Shaping a nanobody against a bacterial YraN family protein

An aspartate on a loop between a helix and a strand marks this site on the target, a bacterial YraN family protein. The starting binder, a nanobody, surrounds it with arginines and aromatic rings.

Target sequence: MNMKNLYLYGKLFTEDFFTNMKNLGKITESIAEKFLIKNGYKILEKNYWLKRYGEIDIIAKKDKIYYFYEVKALKENSIFDPSIHYSSQKKKRLEKLVLYYTNKHNIDEYIRGLITIKIGKKIKIKKYENV

Starting binder: QVQLQESGGGLVQAGGSLRLSCAASGTISRIVRSGWYRQAPGKEREFVATINIFGDTTYADSVKGRFTISRDNAKNTVYLQMNSLKPEDTAVYYCAVFIGGARSVRYWGQGTQVTVSS

In silico complex, binder last:
Amino acid sequence: MNMKNLYLYGKLFTEDFFTNMKNLGKITESIAEKFLIKNGYKILEKNYWLKRYGEIDIIAKKDKIYYFYEVKALKENSIFDPSIHYSSQKKKRLEKLVLYYTNKHNIDEYIRGLITIKIGKKIKIKKYENV
Amino acid sequence: QVQLQESGGGLVQAGGSLRLSCAASGTISRIVRSGWYRQAPGKEREFVATINIFGDTTYADSVKGRFTISRDNAKNTVYLQMNSLKPEDTAVYYCAVFIGGARSVRYWGQGTQVTVSS
């Protein structure tokens, strides 16, 4: 079986890179999680699923504010506009998920955000808030 | 942009009841949650109850079974029915509303005094 694991990020491009899209998504989310932890966030949930309303990739907290982050991998050299990323139906489902979670946990302050990650020679991370 | 007007506070004997009202005006179409908080002298403001636009409610443990939050959408008014009142319920009660979207925004009312005598 494959025992060649795995280095982080720049070294995974050997035997299994192109045959496992699930690994890319997992790597992307791991990068986002580590980035948030390094910047003082406490991770509360990963891949939070709520029937009818879908999933949010990371729920985190910093300084009494709760953050609901999606994580998106981008192609190297792509141009990304966060203002057109969300369809109106996706926004409605995210809003309902956030309302459910914040009501359940008595959360007063929250921000929705997006973390984009480009994996190339270097890893480029951008964080967008109030999306 | 949102104005809140509380009413219904006052002095009541222990075991009694009061009904608080919070009327909202202004840019109210995006209110996604409304609630009541209270603050006794020398204490931090504490959560009492919330109701969202879906009708889901949440209560502090100290008031469950005694207090009921409700909403009249035609009047843009949220109510707090307080039954079996105790002296420890004495506080200034504040209405709050939350505007939904990409981030939360909260507006407070001015507060209404509730005093429960023994």
């Amino acid at each position: 079986m494959n025992m060649k694991n795995l280095y982080l990020y720049g070294k995974l491009f050997t035997e299994d890179f192109f045959t496992n899209m699930k690994n890319l998504g997992k790597i992307t989310e791991s990068i986002a999680e580590k980035f948030l932890i390094k910047n003082g966030y406490k991770i509360l949930e990963k891949n939070y699923w709520l029937k009818r309303y879908g999933e949010i990739d990371i729920i985190a907290k910093k300084d009494k504010i709760y953050y609901f982050y999606e994580v998106k991998a981008l192609k190297e050299n792509s141009i990304f506009d966060p203002s057109i990323h969300y369809s109106s139906q996706k926004k409605k489902r995210l809003e309902k998920l956030v309302l459910y979670y914040t009501n359940k946990h008595n959360i007063d302050e929250y921000i929705r955000g997006l973390i984009t990650i480009k994996i190339g020679k270097k890893i480029k991370i951008k964080k967008y808030e109030n999306v | 942009q949102v104005q809140l007007q509380e009413s219904g506070g006052g002095l009541v004997q222990a075991g009694g009841s009061l009904r608080l009202s919070c009327a909202a005006s202004g840019t109210i179409s995006r209110i996604v949650r409304s609630g009541w908080y209270r603050q006794a002298p020398g204490k931090e403001r504490e959560f009492v109850a919330t109701i969202n636009i879906f009708g889901d409610t949440t209560y502090a443990d100290s008031v469950k079974g005694r207090f009921t939050i409700s909403r009249d959408n035609a009047k843009n008014t949220v109510y707090l029915q307080m039954n079996s009142l105790k002296p420890e319920d004495t506080a200034v009660y504040y209405c709050a509303v939350f505007i939904g979207g990409a981030r939360s925004v909260r507006y407070w009312g001015q507060g209404t005094q509730v005093t429960v005598s023994s």

Every structure and binding outcome here comes from computation, with no experimental measurement behind it. Residues are numbered sequentially along each chain, not by an antibody scheme.

The aspartate is target Asp108, contacted by binder Arg33, Tyr37, Phe98 and Arg106. The binder's CDR1 and CDR2 loops meet the target helix around Leu99 and Asn103, while CDR3 follows the target strand from Tyr110 to Arg112. The starting design is the first running best.

Mutant 1. Q: Would p.Gly101Ser, p.Ala102Pro and p.Ser104Asp leave the nanobody binding any differently from the running best? A: Yes, it is predicted to bind far more weakly, and no reliable pose emerges. In the running best, binder Ala102 pairs backbone to backbone with target Arg112, and the Ser104 hydroxyl hydrogen-bonds to the backbone of target Asp108 and Tyr110. Proline may constrain CDR3, while aspartate may be repelled by target Asp108.

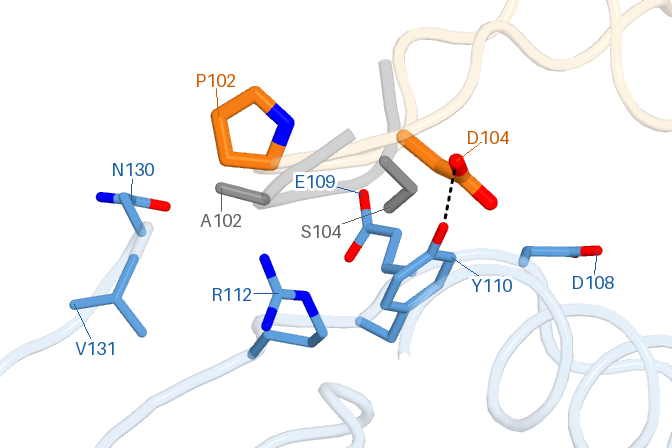
Binder p.Ser104Asp and p.Ala102Pro, with old side chains gray, new ones orange, and target residues including Asp108, Tyr110 and Arg112 blue. Throughout, dashed lines are the polar contacts of just the one model drawn; the description keeps to bonds found in a majority of the models.

Mutant 2. Q: Imagine a binder differing from the running best only by p.Val32Met, p.Gly101His and p.Arg106Glu. How would its affinity compare? A: Predicted affinity is far lower, and the pose is uncertain. Binder Val32 rests against target Leu99, and the Gly101 backbone bonds to target Tyr110. Larger residues may crowd both spots, and glutamate would replace binder Arg106's salt bridge to target Asp108 with like charges.

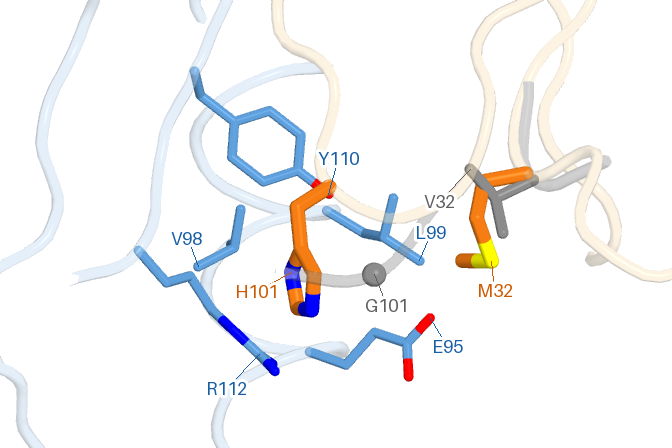
Binder p.Gly101His and p.Val32Met, overlaid on the earlier pose, with target Leu99, Tyr110 and Arg112.

Mutant 3. Q: Were the binder to carry p.Gly101Arg, p.Arg103Ser and p.Ser104Lys, how would it fare? A: It is predicted to fare far worse, with no dependable placement. Binder Arg103 lies against target Ile111, which serine may be too short to reach. The other substitutions put long, charged chains where CDR3 closely approaches the target strand.

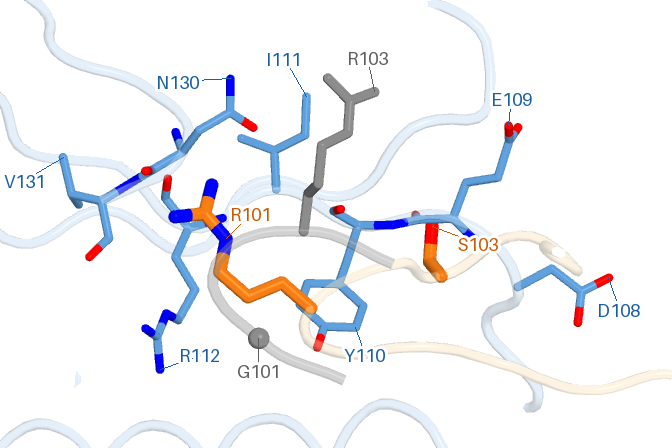
Binder p.Gly101Arg and p.Arg103Ser, overlaid on the earlier pose, with target Tyr110, Ile111 and Arg112.

Mutant 4. Q: Would p.Val32His, p.Arg103Leu and p.Ser104Leu change binding? A: Yes, modelled binding is far weaker, and the new contacts cannot be trusted. Leucine cannot make binder Ser104's side-chain hydrogen bonds, and histidine may suit the hydrophobic target Leu99 less well than valine does.

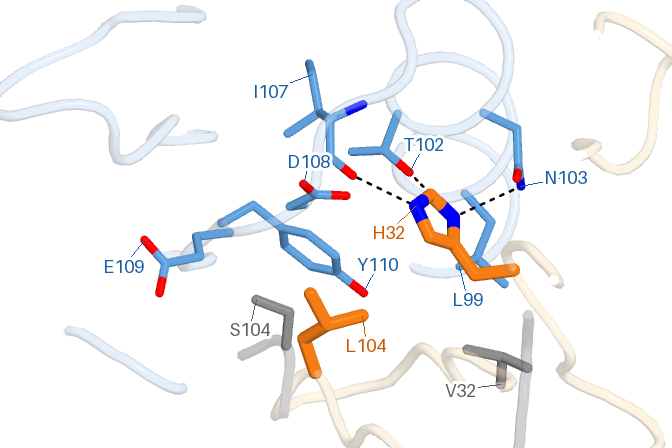
Binder p.Ser104Leu and p.Val32His with target Leu99, Asp108 and Tyr110.

Mutant 5. Q: Picture the running best with p.Thr50Leu, p.Ala102Glu and p.Arg103Met. How would its affinity compare? A: Computed affinity is far lower, without a convincing pose. Binder Thr50 only grazes target Asn103, while binder Ala102 nestles against target Asn130 and Val131. Glutamate may fit that space poorly, though any of these substitutions could contribute.

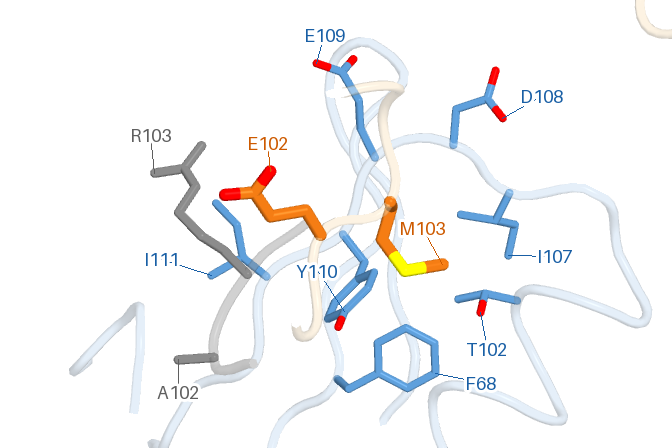
Binder p.Arg103Met and p.Ala102Glu, overlaid on the earlier pose, with target Glu109, Tyr110 and Ile111.

Mutant 6. Q: Were the binder to carry p.Phe54Tyr and p.Thr58Asn in CDR2, how would it fare? A: It is predicted to fare better and becomes the running best, carrying both substitutions forward. Binder Tyr54 keeps the ring contact with target Lys96 and Leu99. Where threonine bonds to the side chain and backbone of target Asn103, binder Asn58 reaches the backbone of target Asn103 and Lys104. Its longer amide may suit the helix end, although neither substitution is tested alone. Elsewhere, binder Gly101 loses its bond to target Tyr110.

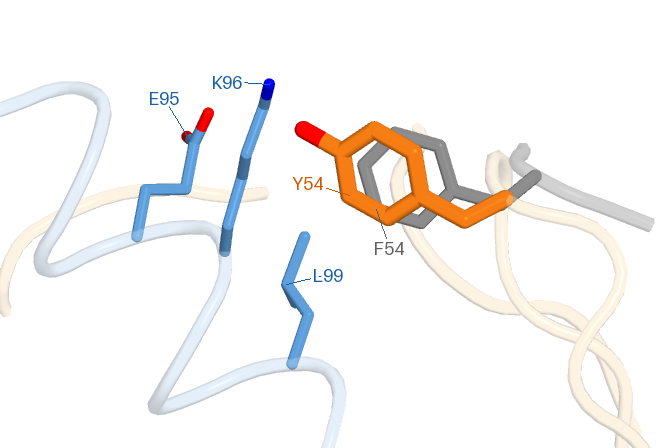
Binder p.Phe54Tyr with target Glu95, Lys96 and Leu99.

Mutant 7. Q: Would p.Phe98Ile, p.Ala102Gly and p.Arg106Leu make the nanobody bind any differently? A: Yes, it is predicted to bind far more strongly, and all three substitutions enter the running best. Binder Ile98 and Leu106 still lie against target Asp108, although position 106 gives up its salt bridge. Binder Gly102 keeps the pairing with target Arg112 and trades alanine's packing for a backbone bond to target Asn130, perhaps because glycine lets the loop adjust. Farther away, binder Tyr54 now touches and hydrogen-bonds to target Glu95, binder Arg33 bonds to the backbone of target Thr102, and binder Ile53 leaves target Leu99. No single substitution can take the credit.

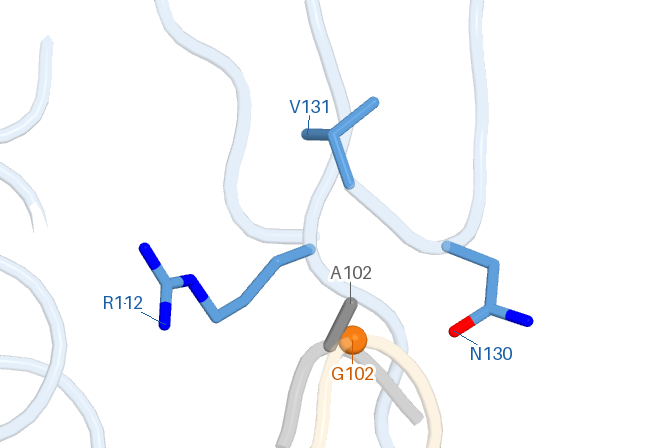
Binder p.Ala102Gly with target Arg112, Asn130 and Val131.

Mutant 8. Q: Imagine adding p.Ile51Asn and p.Tyr54Asp. How would affinity compare? A: It is expected to be far lower, and the binder's position is unresolved. Aspartate removes the ring lying along the target helix and may bring negative charge near target Glu95. Binder Ile51 only brushes target Asn103, so any effect there may come through the nanobody's fold.

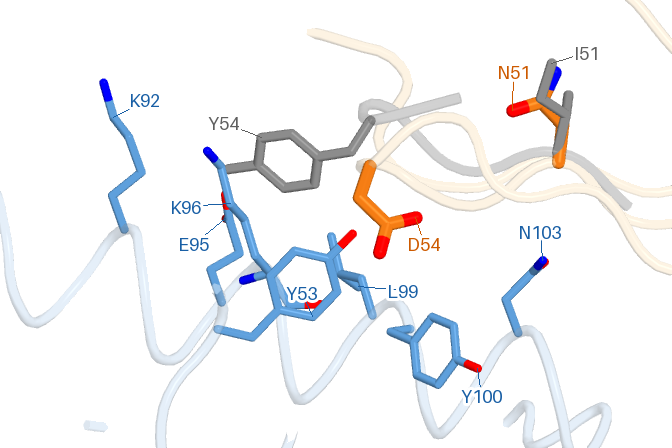
Binder p.Tyr54Asp and p.Ile51Asn, overlaid on the earlier pose, with target Glu95, Leu99 and Asn103.

Mutant 9. Q: With p.Gly102Pro and p.Leu106Arg, how would the binder fare? A: It is predicted to fare far worse. Binder Pro102 keeps the bond to target Arg112 and presses against target Asn130 and Val131, but lacks glycine's bond to that asparagine. Binder Arg106 restores the salt bridge to target Asp108, while binder Arg30 and Tyr54 lose their hold on target Glu95. A stiffer loop may shift the whole binder, and a regained salt bridge need not mean a better interface.

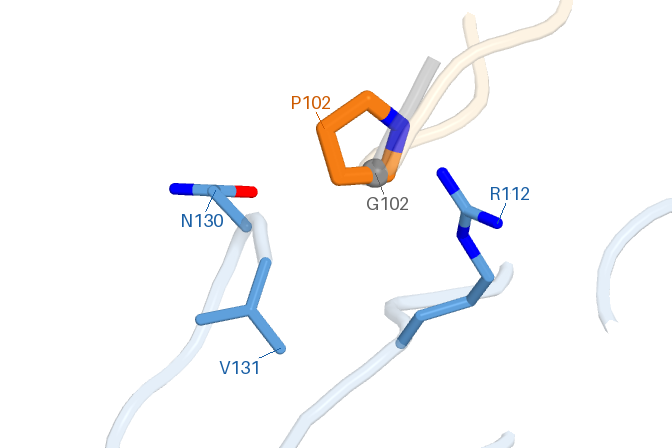
Binder p.Gly102Pro with target Arg112, Asn130 and Val131.

Mutant 10. Q: Would p.Thr50Ala, p.Tyr54Ile and p.Ser104Arg alter binding? A: Yes, predicted binding is far weaker, with no trustworthy pose. Each substitution removes a hydroxyl that hydrogen-bonds in the running best: binder Thr50 to target Asn103, Tyr54 to target Glu95, and Ser104 to the target backbone. Those losses plausibly add up.

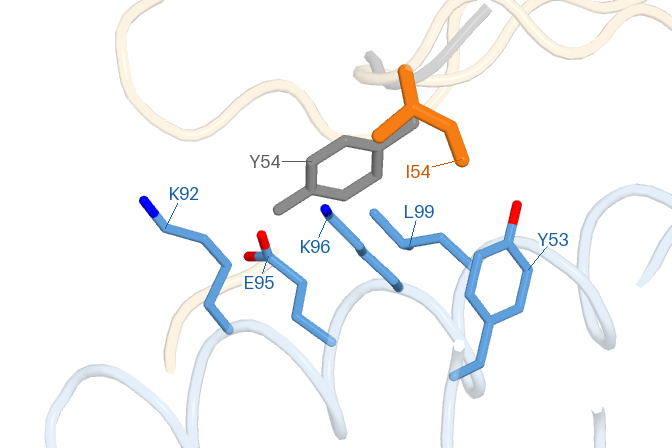
Binder p.Tyr54Ile, overlaid on the earlier pose, with target Glu95, Lys96 and Leu99.

Mutant 11. Q: Suppose the binder differs only by p.Arg30Glu, p.Arg33Tyr and p.Tyr54Gln. How would its affinity compare? A: Modelled affinity is far lower, and the arrangement is doubtful. Binder Arg30 and Arg33 form salt bridges with target Glu95 and Asp108, respectively. Reversing one charge and removing the other probably spoils that match, while glutamine lacks tyrosine's broad ring.

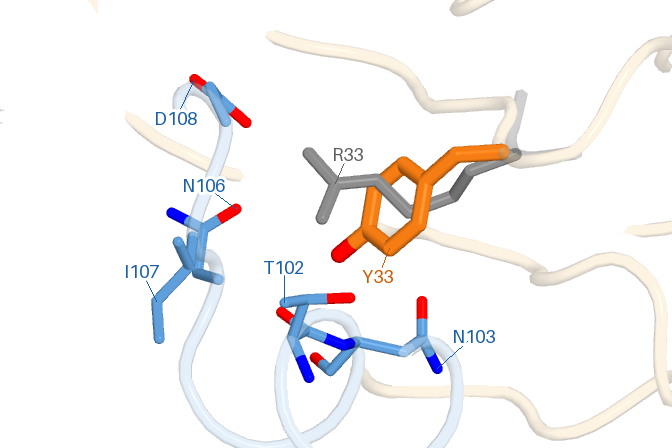
Binder p.Arg33Tyr, overlaid on the earlier pose, with target Thr102, Ile107 and Asp108.

Mutant 12. Q: Were the binder to carry p.Val32Ile and p.Tyr54Trp, how would it fare? A: The prediction is far worse. Binder Ile32 still meets target Leu99, and binder Trp54 covers target Lys96 and Leu99 but loses tyrosine's contacts with target Glu95. Other contacts shuffle: binder Asn52 and Asp56 lose hydrogen bonds to the helix, while binder Asn58 and Gly101 gain bonds to target Asn106 and Tyr110, respectively. An aromatic ring alone seems insufficient, though isoleucine may share the blame.

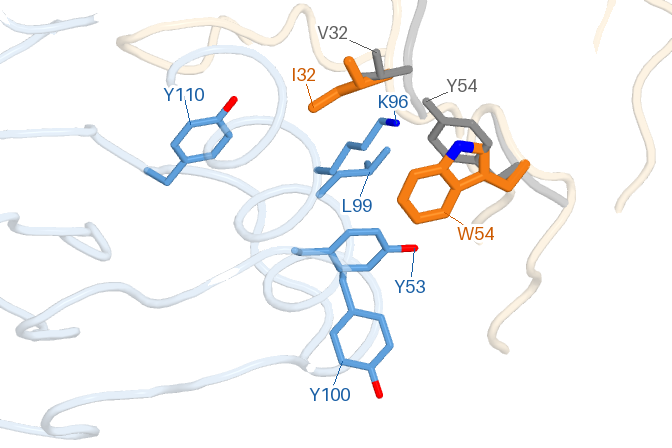
Binder p.Tyr54Trp and p.Val32Ile, with the old binder overlaid on the new pose, beside target Lys96 and Leu99.

Mutant 13. Q: Would p.Tyr54Glu and p.Ile98Pro leave binding any different? A: Yes, computed binding is far weaker, and no clear pose is found. Glutamate would face the like-charged target Glu95. Proline replaces a side chain that touches target Asp108 and may also distort the base of CDR3.

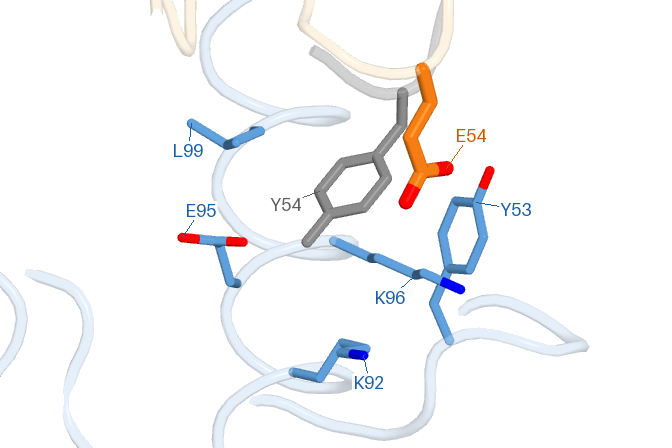
Binder p.Tyr54Glu, overlaid on the earlier pose, with target Glu95, Lys96 and Leu99.

Mutant 14. Q: Imagine a version with p.Thr50Trp and p.Tyr54Val. How would its affinity compare? A: Predicted affinity is far lower. Binder Trp50 hydrogen-bonds to target Asn106 in place of threonine's bond to target Asn103. Binder Val54 makes no lasting contact, suggesting that it is too short to reach the helix surface that tyrosine covers.

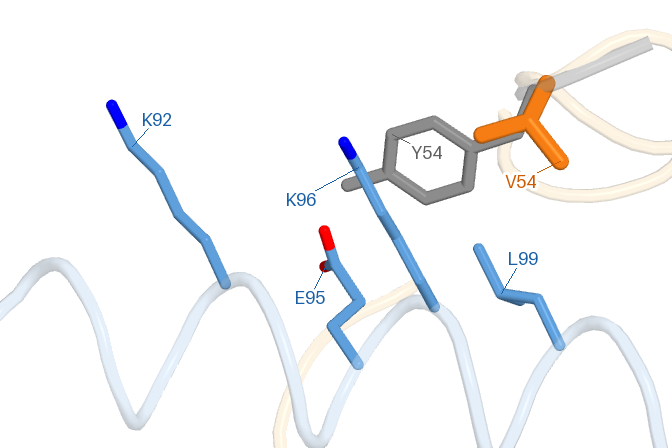
Binder p.Tyr54Val with target Glu95, Lys96 and Leu99.

Mutant 15. Q: How would a binder carrying p.Ser29Phe, p.Thr57Leu and p.Leu106Arg fare? A: It is expected to fare far worse, and its placement is unreliable. Binder Ser29 has no stable target contact and Thr57 only skims target Asn103, so the contacts explain little. As in mutant 9, arginine's return beside target Asp108 accompanies a decline, but it never returns alone.

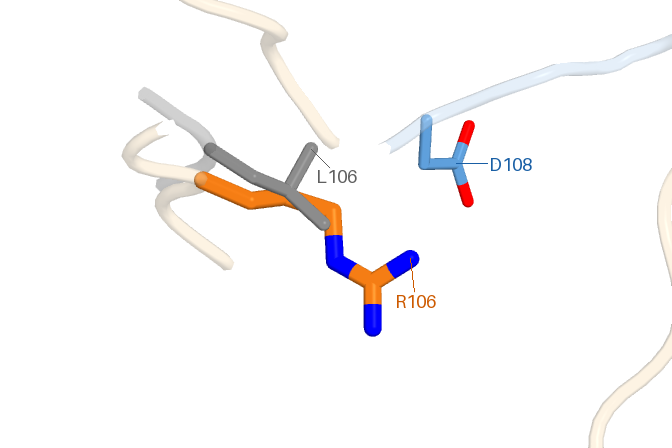
Binder p.Leu106Arg, overlaid on the earlier pose, with target Asp108.

Mutant 16. Q: Would p.Arg33Lys, p.Asn58Asp and p.Ile98Thr change binding? A: Yes, predicted binding is far weaker, without a credible pose. Lysine keeps the charge but lacks the branched head with which binder Arg33 engages target Asp108 and the backbone of target Thr102 and Ile107. Aspartate cannot donate side-chain hydrogen bonds as binder Asn58 can, and threonine offers less hydrophobic surface than isoleucine. Each may matter.

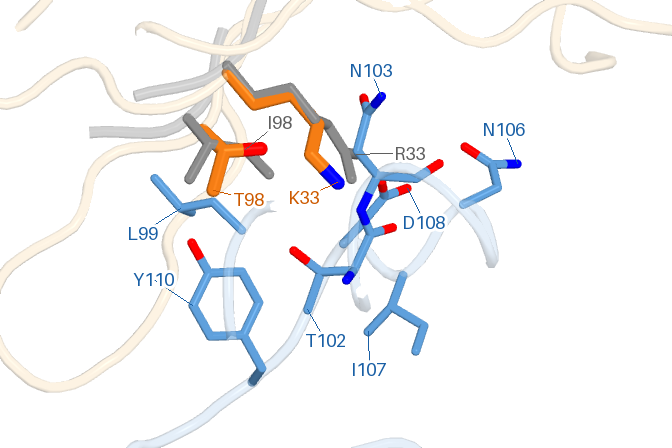
Binder p.Arg33Lys and p.Ile98Thr, overlaid on the earlier pose, with target Thr102, Ile107 and Asp108.

Mutant 17. Q: Consider a version with p.Arg30Tyr, p.Tyr54Gly and p.Asp56Met. How would its affinity compare? A: Computed affinity is far lower, and the complex is poorly defined. The binder loses the side chains that engage target Glu95, a plausible cause. Binder Asp56 bonds to target Asn103 through its backbone, so methionine's effect is harder to judge.

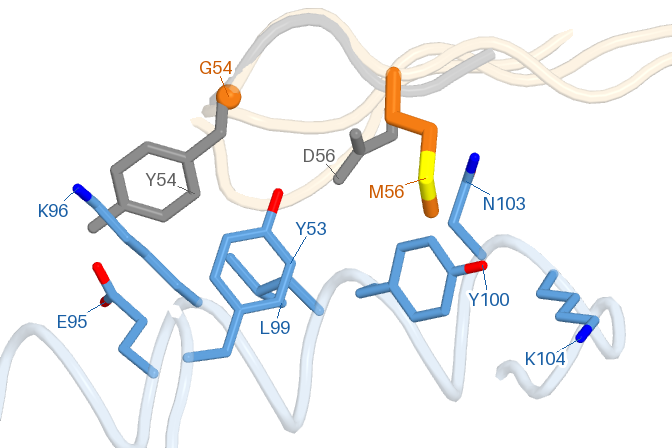
Binder p.Tyr54Gly and p.Asp56Met, overlaid on the earlier pose, with target Glu95, Leu99 and Asn103.

Mutant 18. Q: Were the binder to carry p.Asp56Ser, p.Arg103Asn and p.Ser104Leu, how would it fare? A: It is predicted to fare far worse, with an uncertain pose. Asparagine shortens the side chain resting on target Ile111, and leucine again removes binder Ser104's hydroxyl, which probably loosens CDR3 from the target strand.

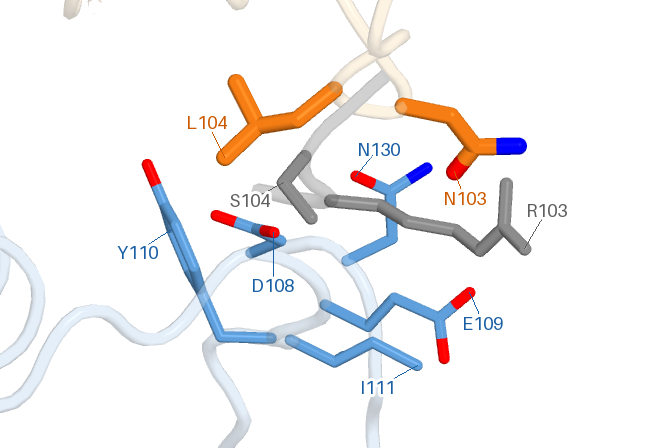
Binder p.Ser104Leu and p.Arg103Asn, overlaid on the earlier pose, with target Asp108, Tyr110 and Ile111.

The overall best is mutant 7, which combines p.Phe54Tyr, p.Thr58Asn, p.Phe98Ile, p.Ala102Gly and p.Arg106Leu. It is predicted to bind far better than the start, and its interface is modelled with moderate confidence.

Final binder: QVQLQESGGGLVQAGGSLRLSCAASGTISRIVRSGWYRQAPGKEREFVATINIYGDTNYADSVKGRFTISRDNAKNTVYLQMNSLKPEDTAVYYCAVIIGGGRSVLYWGQGTQVTVSS

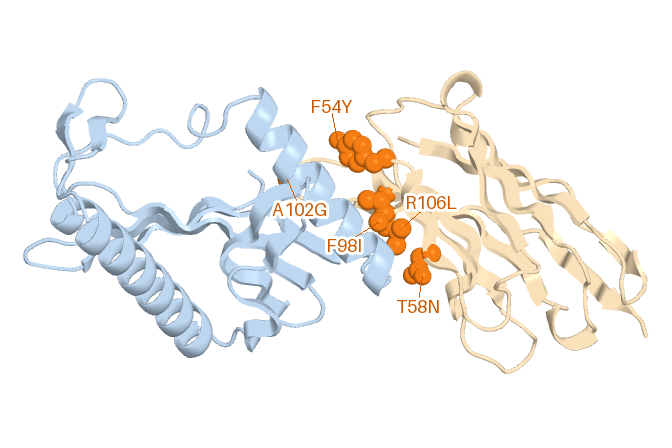
The whole final complex, with the target pale blue, the binder pale orange, and side chains that differ from the start as orange spheres.

Because substitutions always come in groups, the preference at each position is an inference. Along the target helix, the predictions favor binder Tyr54, whose ring covers target Lys96 and Leu99 while its hydroxyl joins binder Arg30 at target Glu95. They also favor a compact hydrophobic binder Val32 beside target Leu99, and small polar binder Thr50 and Asn58 around target Asn103.

At target Asp108, the predictions favor binder Arg33 for charge and hydrogen bonding, with aliphatic Ile98 and Leu106 alongside. Along the target strand, they favor a flexible binder Gly102, a long Arg103 and the small hydroxyl of Ser104. They disfavor combinations that replace binder Tyr54, remove the CDR1 arginines, put bulk or charge at binder positions 101, 102 or 104, introduce proline into CDR3, or point acidic side chains at target Glu95 and Asp108.